The target is a Secretion system C-terminal sorting domain-containing protein from a Bacteroidales bacterium.

Target sequence: MAKLYQNSPNPFKTETKIRFEIPQLVNSARLYICNMTGTLLKSIAINQRGPGNVIINANEFNSGMYLYSLVNDGKIIDTKQMLLTE

Starting nanobody, numbered sequentially along the chain: QVKLQESGGGLVQPGGSLRLSCASSVPLSRLLRMGWYRQAPGKQRELVAGITTVGITDYADSVKGRFTISRDDAKNTVFLQMNSLTTEDTAVYYCNAAQLGASGLSHYWGQGTQVTVSS

Computed backbone of the complex, before any changes:
């Protein structure tokens, strides 16, 4: 069963880990990072299946709130928010 | 493909209220964000209000405190409650949906509904 976990640490100052689980049968998996107004900021292809994670570095973004979404085979599985602090 | 249908526009006097609806052909949970934009004659289309799939809202400064965006997931519909309308709110109002898919972010638009505020 596909799962998206809350990033840790949250809030974060330097980096955060986003964990997920992606079923073996999923053909295409991506993690998207967007701002609160829905602008796409980063797209990460996920080639691993089963448990996995990605690291997000604070230097890629300004302080603020962001959304991250797991998308499997073109469909949003879940969306969570994270807070980047100074 | 996401299809959006606006309704609820019309003629209203200054100080009046209208409620716009936007029905989506897909569940709202499959859309990252829905929003309302408006375009007055001779002007560029501008953001009015938006709501994300996690319920976070945002508003243009010109409508804060007067307009409220909301969503009803069971009806696949987003609403814009417009109170204390002025003639400056006269415009065509467009529903927008932002969908995240395999190829990134796509935007879908309704055909628009006219709101006219005049005495």
């Amino acid at each position: 069963m596909a799962k998206l976990y809350q990033n840790s640490p949250n809030p974060f100052k330097t980096e955060t880990k986003i964990r997920f689980e992606i079923p073996q049968l999923v053909n295409s998996a991506r993690l998207y990072i967007c701002n609160m107004t829905g602008t796409l900021l980063k797209s990460i292809a996920i080639n691993q299946r089963g448990p996995g994670n990605v690291i997000i570095n604070a230097n890629e973004f300004n302080s603020g709130m962001y959304l991250y979404s797991l998308v499997n085979d073109g469909k949003i599985i879940d969306t969570k928010q994270m807070l980047l602090t100074e | 493909q996401v299809k959006l249908q606006e309704s609820g526009g019309g003629l209203v006097q200054p100080g009046g209220s209208l409620r716009l609806s936007c029905a989506s052909s897909v569940p709202l949970s499959r859309l990252l964000r829905m929003g309302w934009y408006r375009q007055a004659p001779g002007k560029q289309r501008e953001l009015v209000a938006g709501i994300t799939t996690v319920g976070i809202t945002d508003y243009a400064d010109s409508v804060k405190g007067r307009f409220t965006i909301s969503r009803d997931d069971a009806k696949n519909t987003v609403f814009l409650q417009m109170n204390s309308l002025t003639t400056e709110d006269t415009a065509v109002y467009y529903c927008n949906a932002a969908q995240l898919g395999a190829s990134g972010l796509s935007h879908y638009w309704g055909q628009g509904t006219q709101v006219t505020v005049s005495s």

All structures and outcomes here are model predictions, so experiments might show something different.

The first design changes the binder's Gly101 to Ser in CDR3, where the glycine backbone hydrogen-bonds to Tyr32 on a target strand. Predicted affinity decreases, and the starting nanobody remains the current lead. The model cannot place the variant with confidence. Glycine allows backbone shapes that other residues resist, and this bond may depend on one.

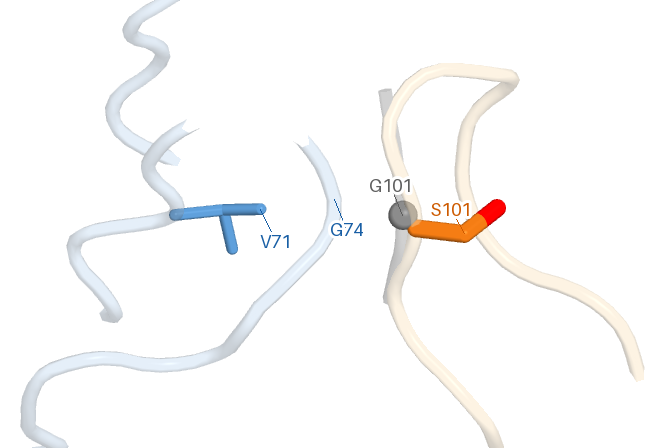
Gly101 to Ser near target Val71 and Gly74, with the old residue in gray, the new one in orange and the target in blue. Throughout, dashed lines are the polar contacts of just the one model drawn; some don't hold up in repeat predictions, and the text doesn't count them.

The next design pairs Gly101 to Pro with Arg30 to Ile in CDR1. The glycine bonds to target Tyr32, while the arginine rests against target Lys75 despite their shared positive charge. By the model, this design is far less likely to bind, and its position is uncertain. Proline restricts the backbone and lacks an amide hydrogen, but either change could be responsible.

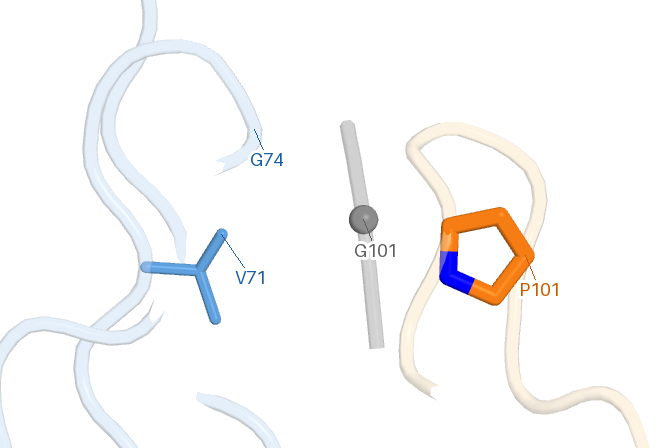
Gly101 to Pro, with target Val71 and Gly74.

Gly101 to Ala adds just a methyl group at the residue that bonds to target Tyr32. Predicted affinity decreases sharply, leaving no reliable binding geometry. Since the larger serine costs less, bulk alone is a poor explanation, and glycine's backbone freedom seems more important.

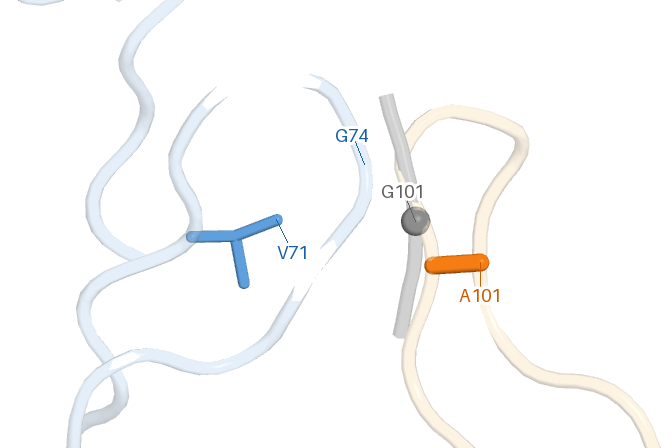
Gly101 to Ala beside target Val71 and Gly74.

Further along CDR3, Leu105 to Val shortens a side chain that lies against Leu40 in a target loop. The design is much less likely to bind, by the model, which finds no convincing fit. Valine is still hydrophobic but may be too short to reach its partner.

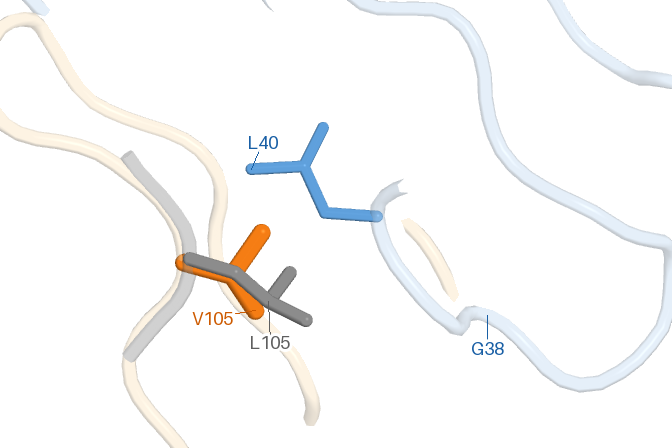
Leu105 to Val, with target Gly38 and Leu40.

Another design combines Arg30 to Ser, at the contact with target Lys75, and Val54 to Asp in CDR2, where valine touches Thr79 on a target strand. A large decrease in predicted affinity follows, and the arrangement of the complex is unclear. Burying aspartate's charge could be costly, though its effect cannot be separated here from the loss of arginine.

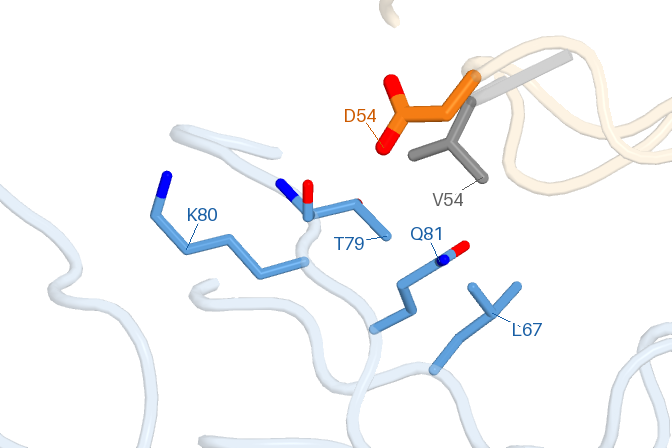
Val54 to Asp, laid onto the earlier design's pose, with target Leu67, Thr79, Lys80 and Gln81.

The binder's Leu100, in CDR3, nestles against the target's strand residues Tyr32, Cys34 and Ile76. With Leu100 to Gln, the design is far less likely to bind, by the model. No dependable placement emerges, plausibly because a polar amide is a poor substitute for leucine's close fit on this nonpolar patch.

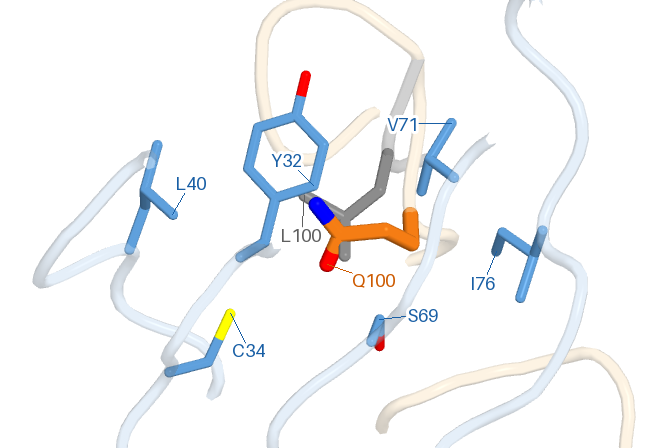
Leu100 to Gln among target Tyr32, Cys34, Val71 and Ile76.

Gly104 to Tyr puts an aromatic ring on the other CDR3 glycine whose backbone bonds to target Tyr32. Predicted affinity decreases greatly, and the model is unsure where the nanobody sits. The ring may crowd the interface, or the loop may need glycine's flexibility here too.

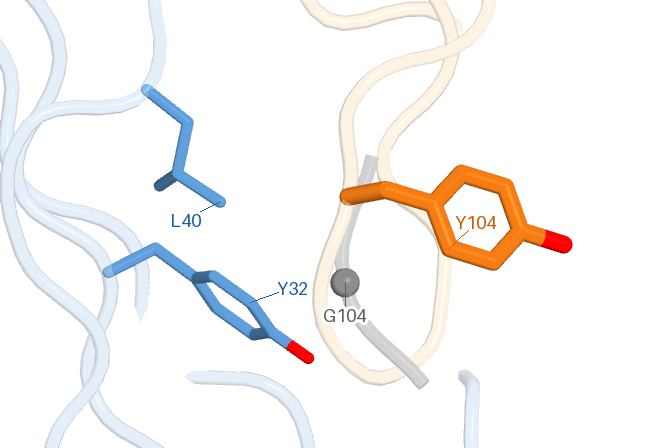
Gly104 to Tyr, with target Tyr32 and Leu40.

Arg30 to Ser now comes alone, removing the binder's positive charge next to target Lys75. By the model, the design is much less likely to bind, and it has no well-defined position. Relieving repulsion would ordinarily help, so charge does not explain this. The long side chain may supply useful packing or support CDR1.

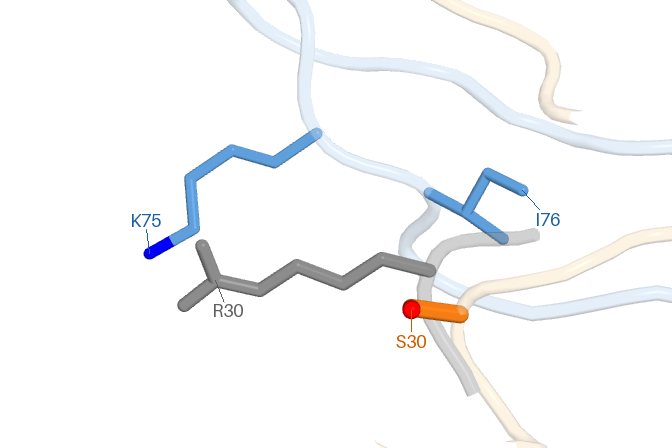
Arg30 to Ser near target Lys75 and Ile76.

Two CDR1 changes come together, Ser29 to Gly and Arg33 to Tyr. The serine only grazes target Ile76, whereas the arginine leans on target Thr37 and hydrogen-bonds to its backbone. Predicted affinity decreases steeply, with no trustworthy model of the complex. Losing arginine's bond is a plausible cause, although the added glycine could also loosen the loop.

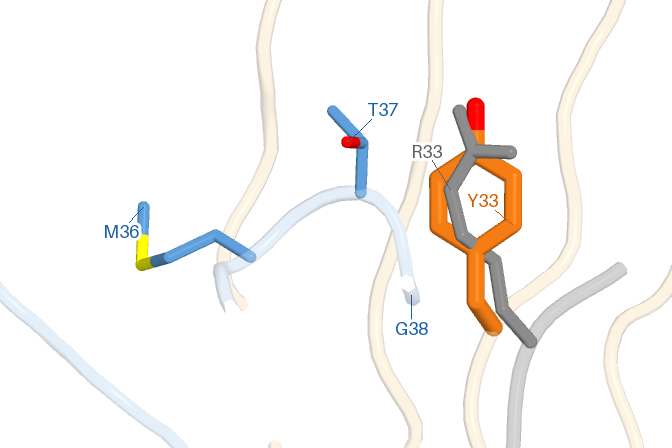
Arg33 to Tyr at target Met36, Thr37 and Gly38.

Ser29 to Phe enlarges the residue brushing target Ile76, and Gly101 to Pro accompanies it at the bond to target Tyr32. This pair is far less likely to bind, by the model, and cannot be positioned reliably. That fits a preference for glycine at 101 and says little about phenylalanine itself.

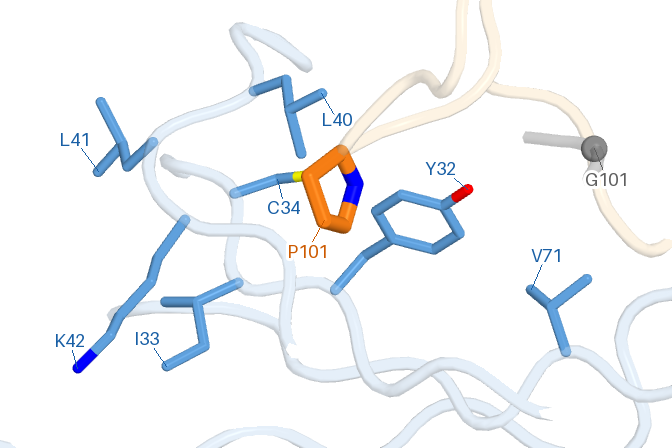
Gly101 to Pro, laid onto the earlier design's pose, with target residues including Tyr32, Cys34, Leu40 and Val71.

Leu100 to Ala with Gly101 to Ser alters both the packing on target Tyr32, Cys34 and Ile76 and the neighboring backbone bond. The decrease in predicted affinity is large, and the geometry is unresolved. It exceeds the loss from serine alone, suggesting that trimming leucine removes valuable hydrophobic contact.

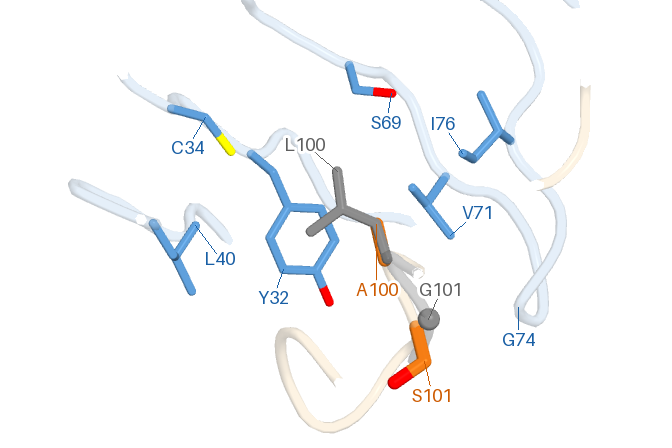
Leu100 to Ala and Gly101 to Ser, with target Tyr32, Cys34, Val71, Gly74 and Ile76.

Leu100 to Ile keeps the size and hydrophobicity of the side chain touching target Tyr32, Cys34 and Ile76. Predicted affinity decreases, and the starting sequence is still the current lead. The variant's placement is doubtful. Isoleucine branches closer to the backbone, so this patch probably selects for shape as well as greasiness.

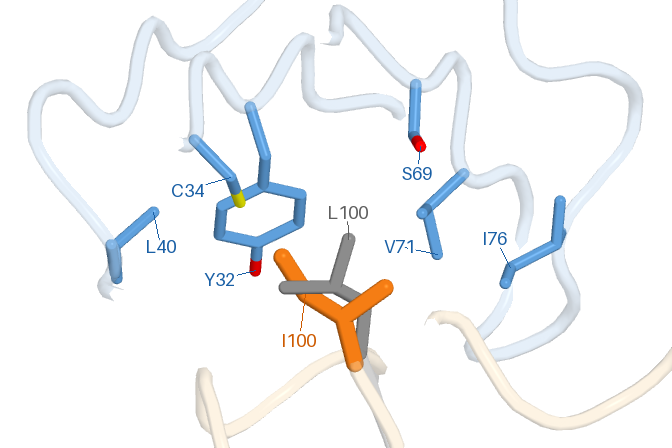
Leu100 to Ile among target Tyr32, Cys34, Val71 and Ile76.

Ala102 to Arg lengthens a CDR3 residue that makes only glancing contact with the target's Arg30, Tyr32 and Gly74. The design is more likely to bind, by the model, and becomes the current lead. The new residue's backbone hydrogen-bonds to target Tyr32, and the arginine also lies against Asp73 in a target loop and bonds to that residue's backbone. A larger side chain seems to secure CDR3 by reaching surface that alanine leaves unused.

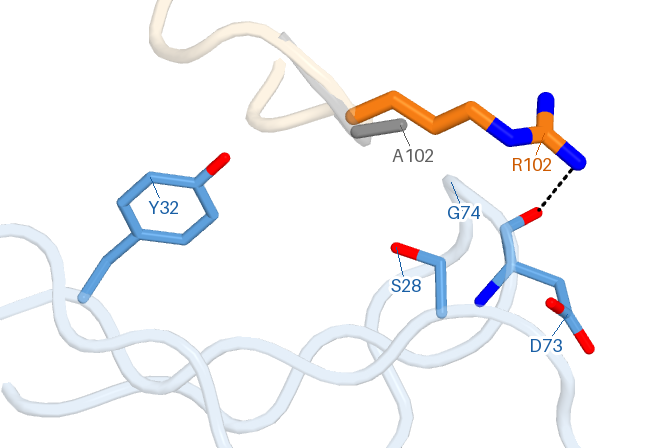
Ala102 to Arg, with target Ser28, Tyr32, Asp73 and Gly74.

With Arg102 carried forward, Arg30 to Ile replaces the binder's charge near target Lys75 with a hydrophobic group. Predicted affinity decreases markedly, and the model settles on no clear fit. Neither a small polar residue nor this nonpolar one can stand in for arginine, for reasons the contacts do not reveal.

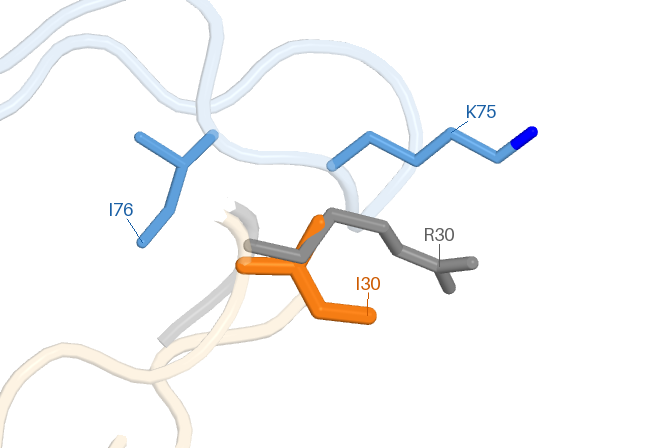
Arg30 to Ile near target Lys75 and Ile76.

Leu100 to Ile returns on the Arg102 lead, where leucine still contacts target Tyr32, Cys34 and Ile76. By the model, this design is far less likely to bind. Its position is again uncertain, suggesting that the added contacts at 102 cannot compensate for a different shape at 100.

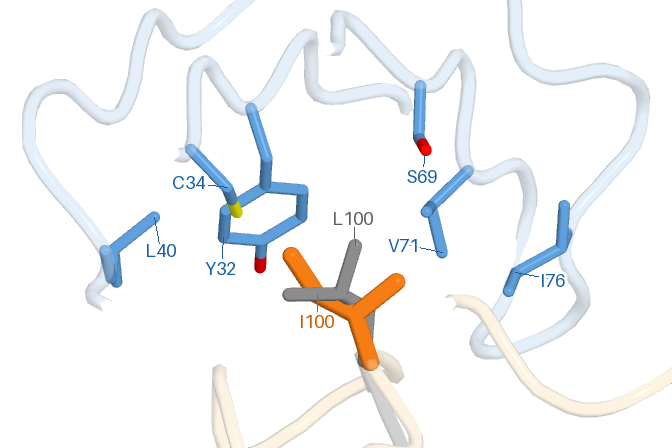
Leu100 to Ile in the Arg102 design, with target Tyr32, Cys34, Val71 and Ile76.

Val54 to Ile extends the CDR2 side chain on target Thr79, while His107 to Arg replaces a CDR3 residue with no lasting target contact. Predicted affinity increases, and both changes enter the current lead. Ile54 reaches target Leu67 as well as Thr79, Arg107 hydrogen-bonds to the backbone of target Thr37 and Gly38, and the binder's Leu100 gains contact with target Val71. Extra nonpolar packing and arginine's long reach to backbone oxygens could each help, but their shares are unknown.

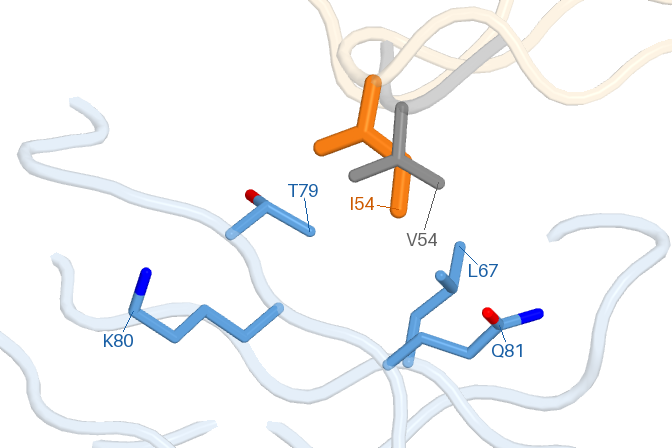
Val54 to Ile, with target Leu67, Thr79, Lys80 and Gln81.

Next door in CDR2, Thr53 to Ile changes another residue resting on target Thr79. This design is more likely to bind, by the model, and takes over as the current lead. Isoleucine keeps that contact and adds target Ile76. It retains threonine's branching while trading the hydroxyl for more hydrocarbon, which probably suits this nonpolar strand surface.

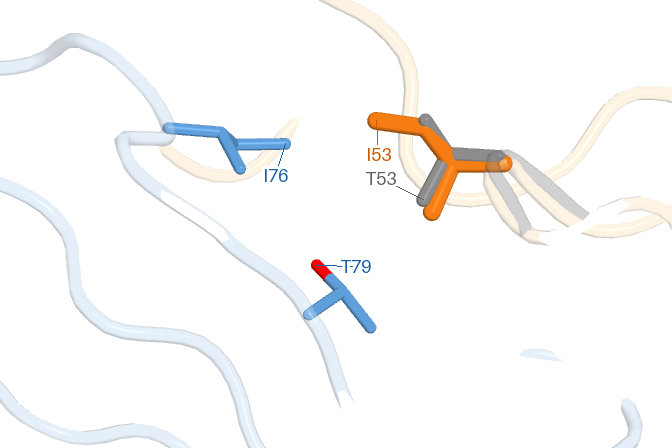
Thr53 to Ile beside target Ile76 and Thr79.

Arg102 to Ile replaces a residue that, in the current lead, bonds through its backbone to target Tyr32, packs against target Asp73 and forms a salt bridge with it. Predicted affinity is essentially unchanged, so the lead keeps arginine. Isoleucine preserves the backbone bond and the Asp73 packing, and also touches target Gly74. The salt bridge therefore appears dispensable, and the contacts both residues share may explain the advantage over alanine.

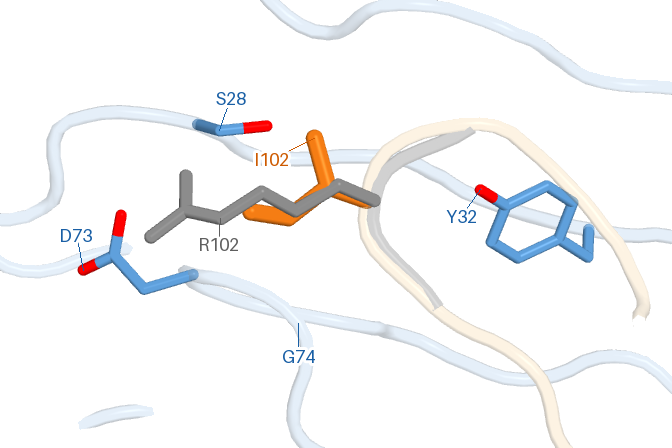
Arg102 to Ile, with target Ser28, Tyr32, Asp73 and Gly74.

The best design carries Thr53 to Ile, Val54 to Ile, Ala102 to Arg and His107 to Arg. Its predicted affinity is far higher than the starting nanobody's, and its interface is modelled with confidence.

Final sequence: QVKLQESGGGLVQPGGSLRLSCASSVPLSRLLRMGWYRQAPGKQRELVAGITIIGITDYADSVKGRFTISRDDAKNTVFLQMNSLTTEDTAVYYCNAAQLGRSGLSRYWGQGTQVTVSS

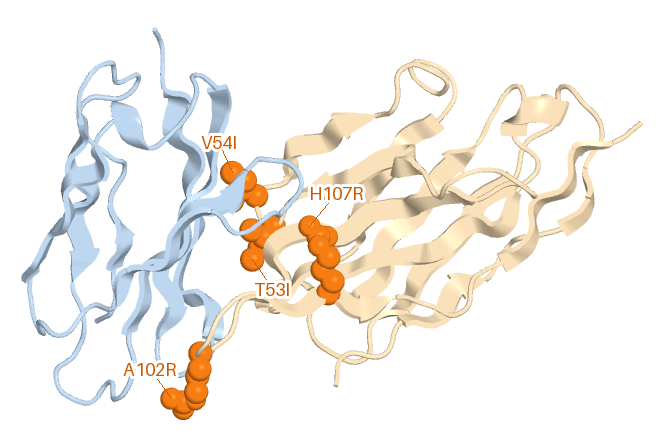
The final complex, with the target in pale blue, the binder in pale orange and the changed side chains as orange spheres.

Against this target, the predictions favor a CDR3 that hydrogen-bonds to target Tyr32 through the backbone of binder residues 101, 102 and 104, with glycine kept at 101 and 104. They favor leucine at 100, against target Tyr32, Val71 and Ile76, and at 105, against target Leu40. Position 102 benefits from a side chain large enough to pack on target Asp73, whether arginine or isoleucine.

In CDR2, the model prefers hydrophobic coverage of target Leu67, Ile76 and Thr79, supplied by Ile53 and Ile54. The binder's Leu32, Thr52 and Ile56 add packing around target Cys34, Leu67 and Met36, though they remain untested. Arg33 and Arg107 bond to the backbone of the target loop from Met36 to Gly38, but the value of these two, like that of Ile54, is seen only in paired changes.

The predictions argue against replacing the two CDR3 glycines, shortening Leu105, or making Leu100 smaller, polar or differently branched. They also favor keeping the binder's Arg30, even though it sits beside a like charge on the target.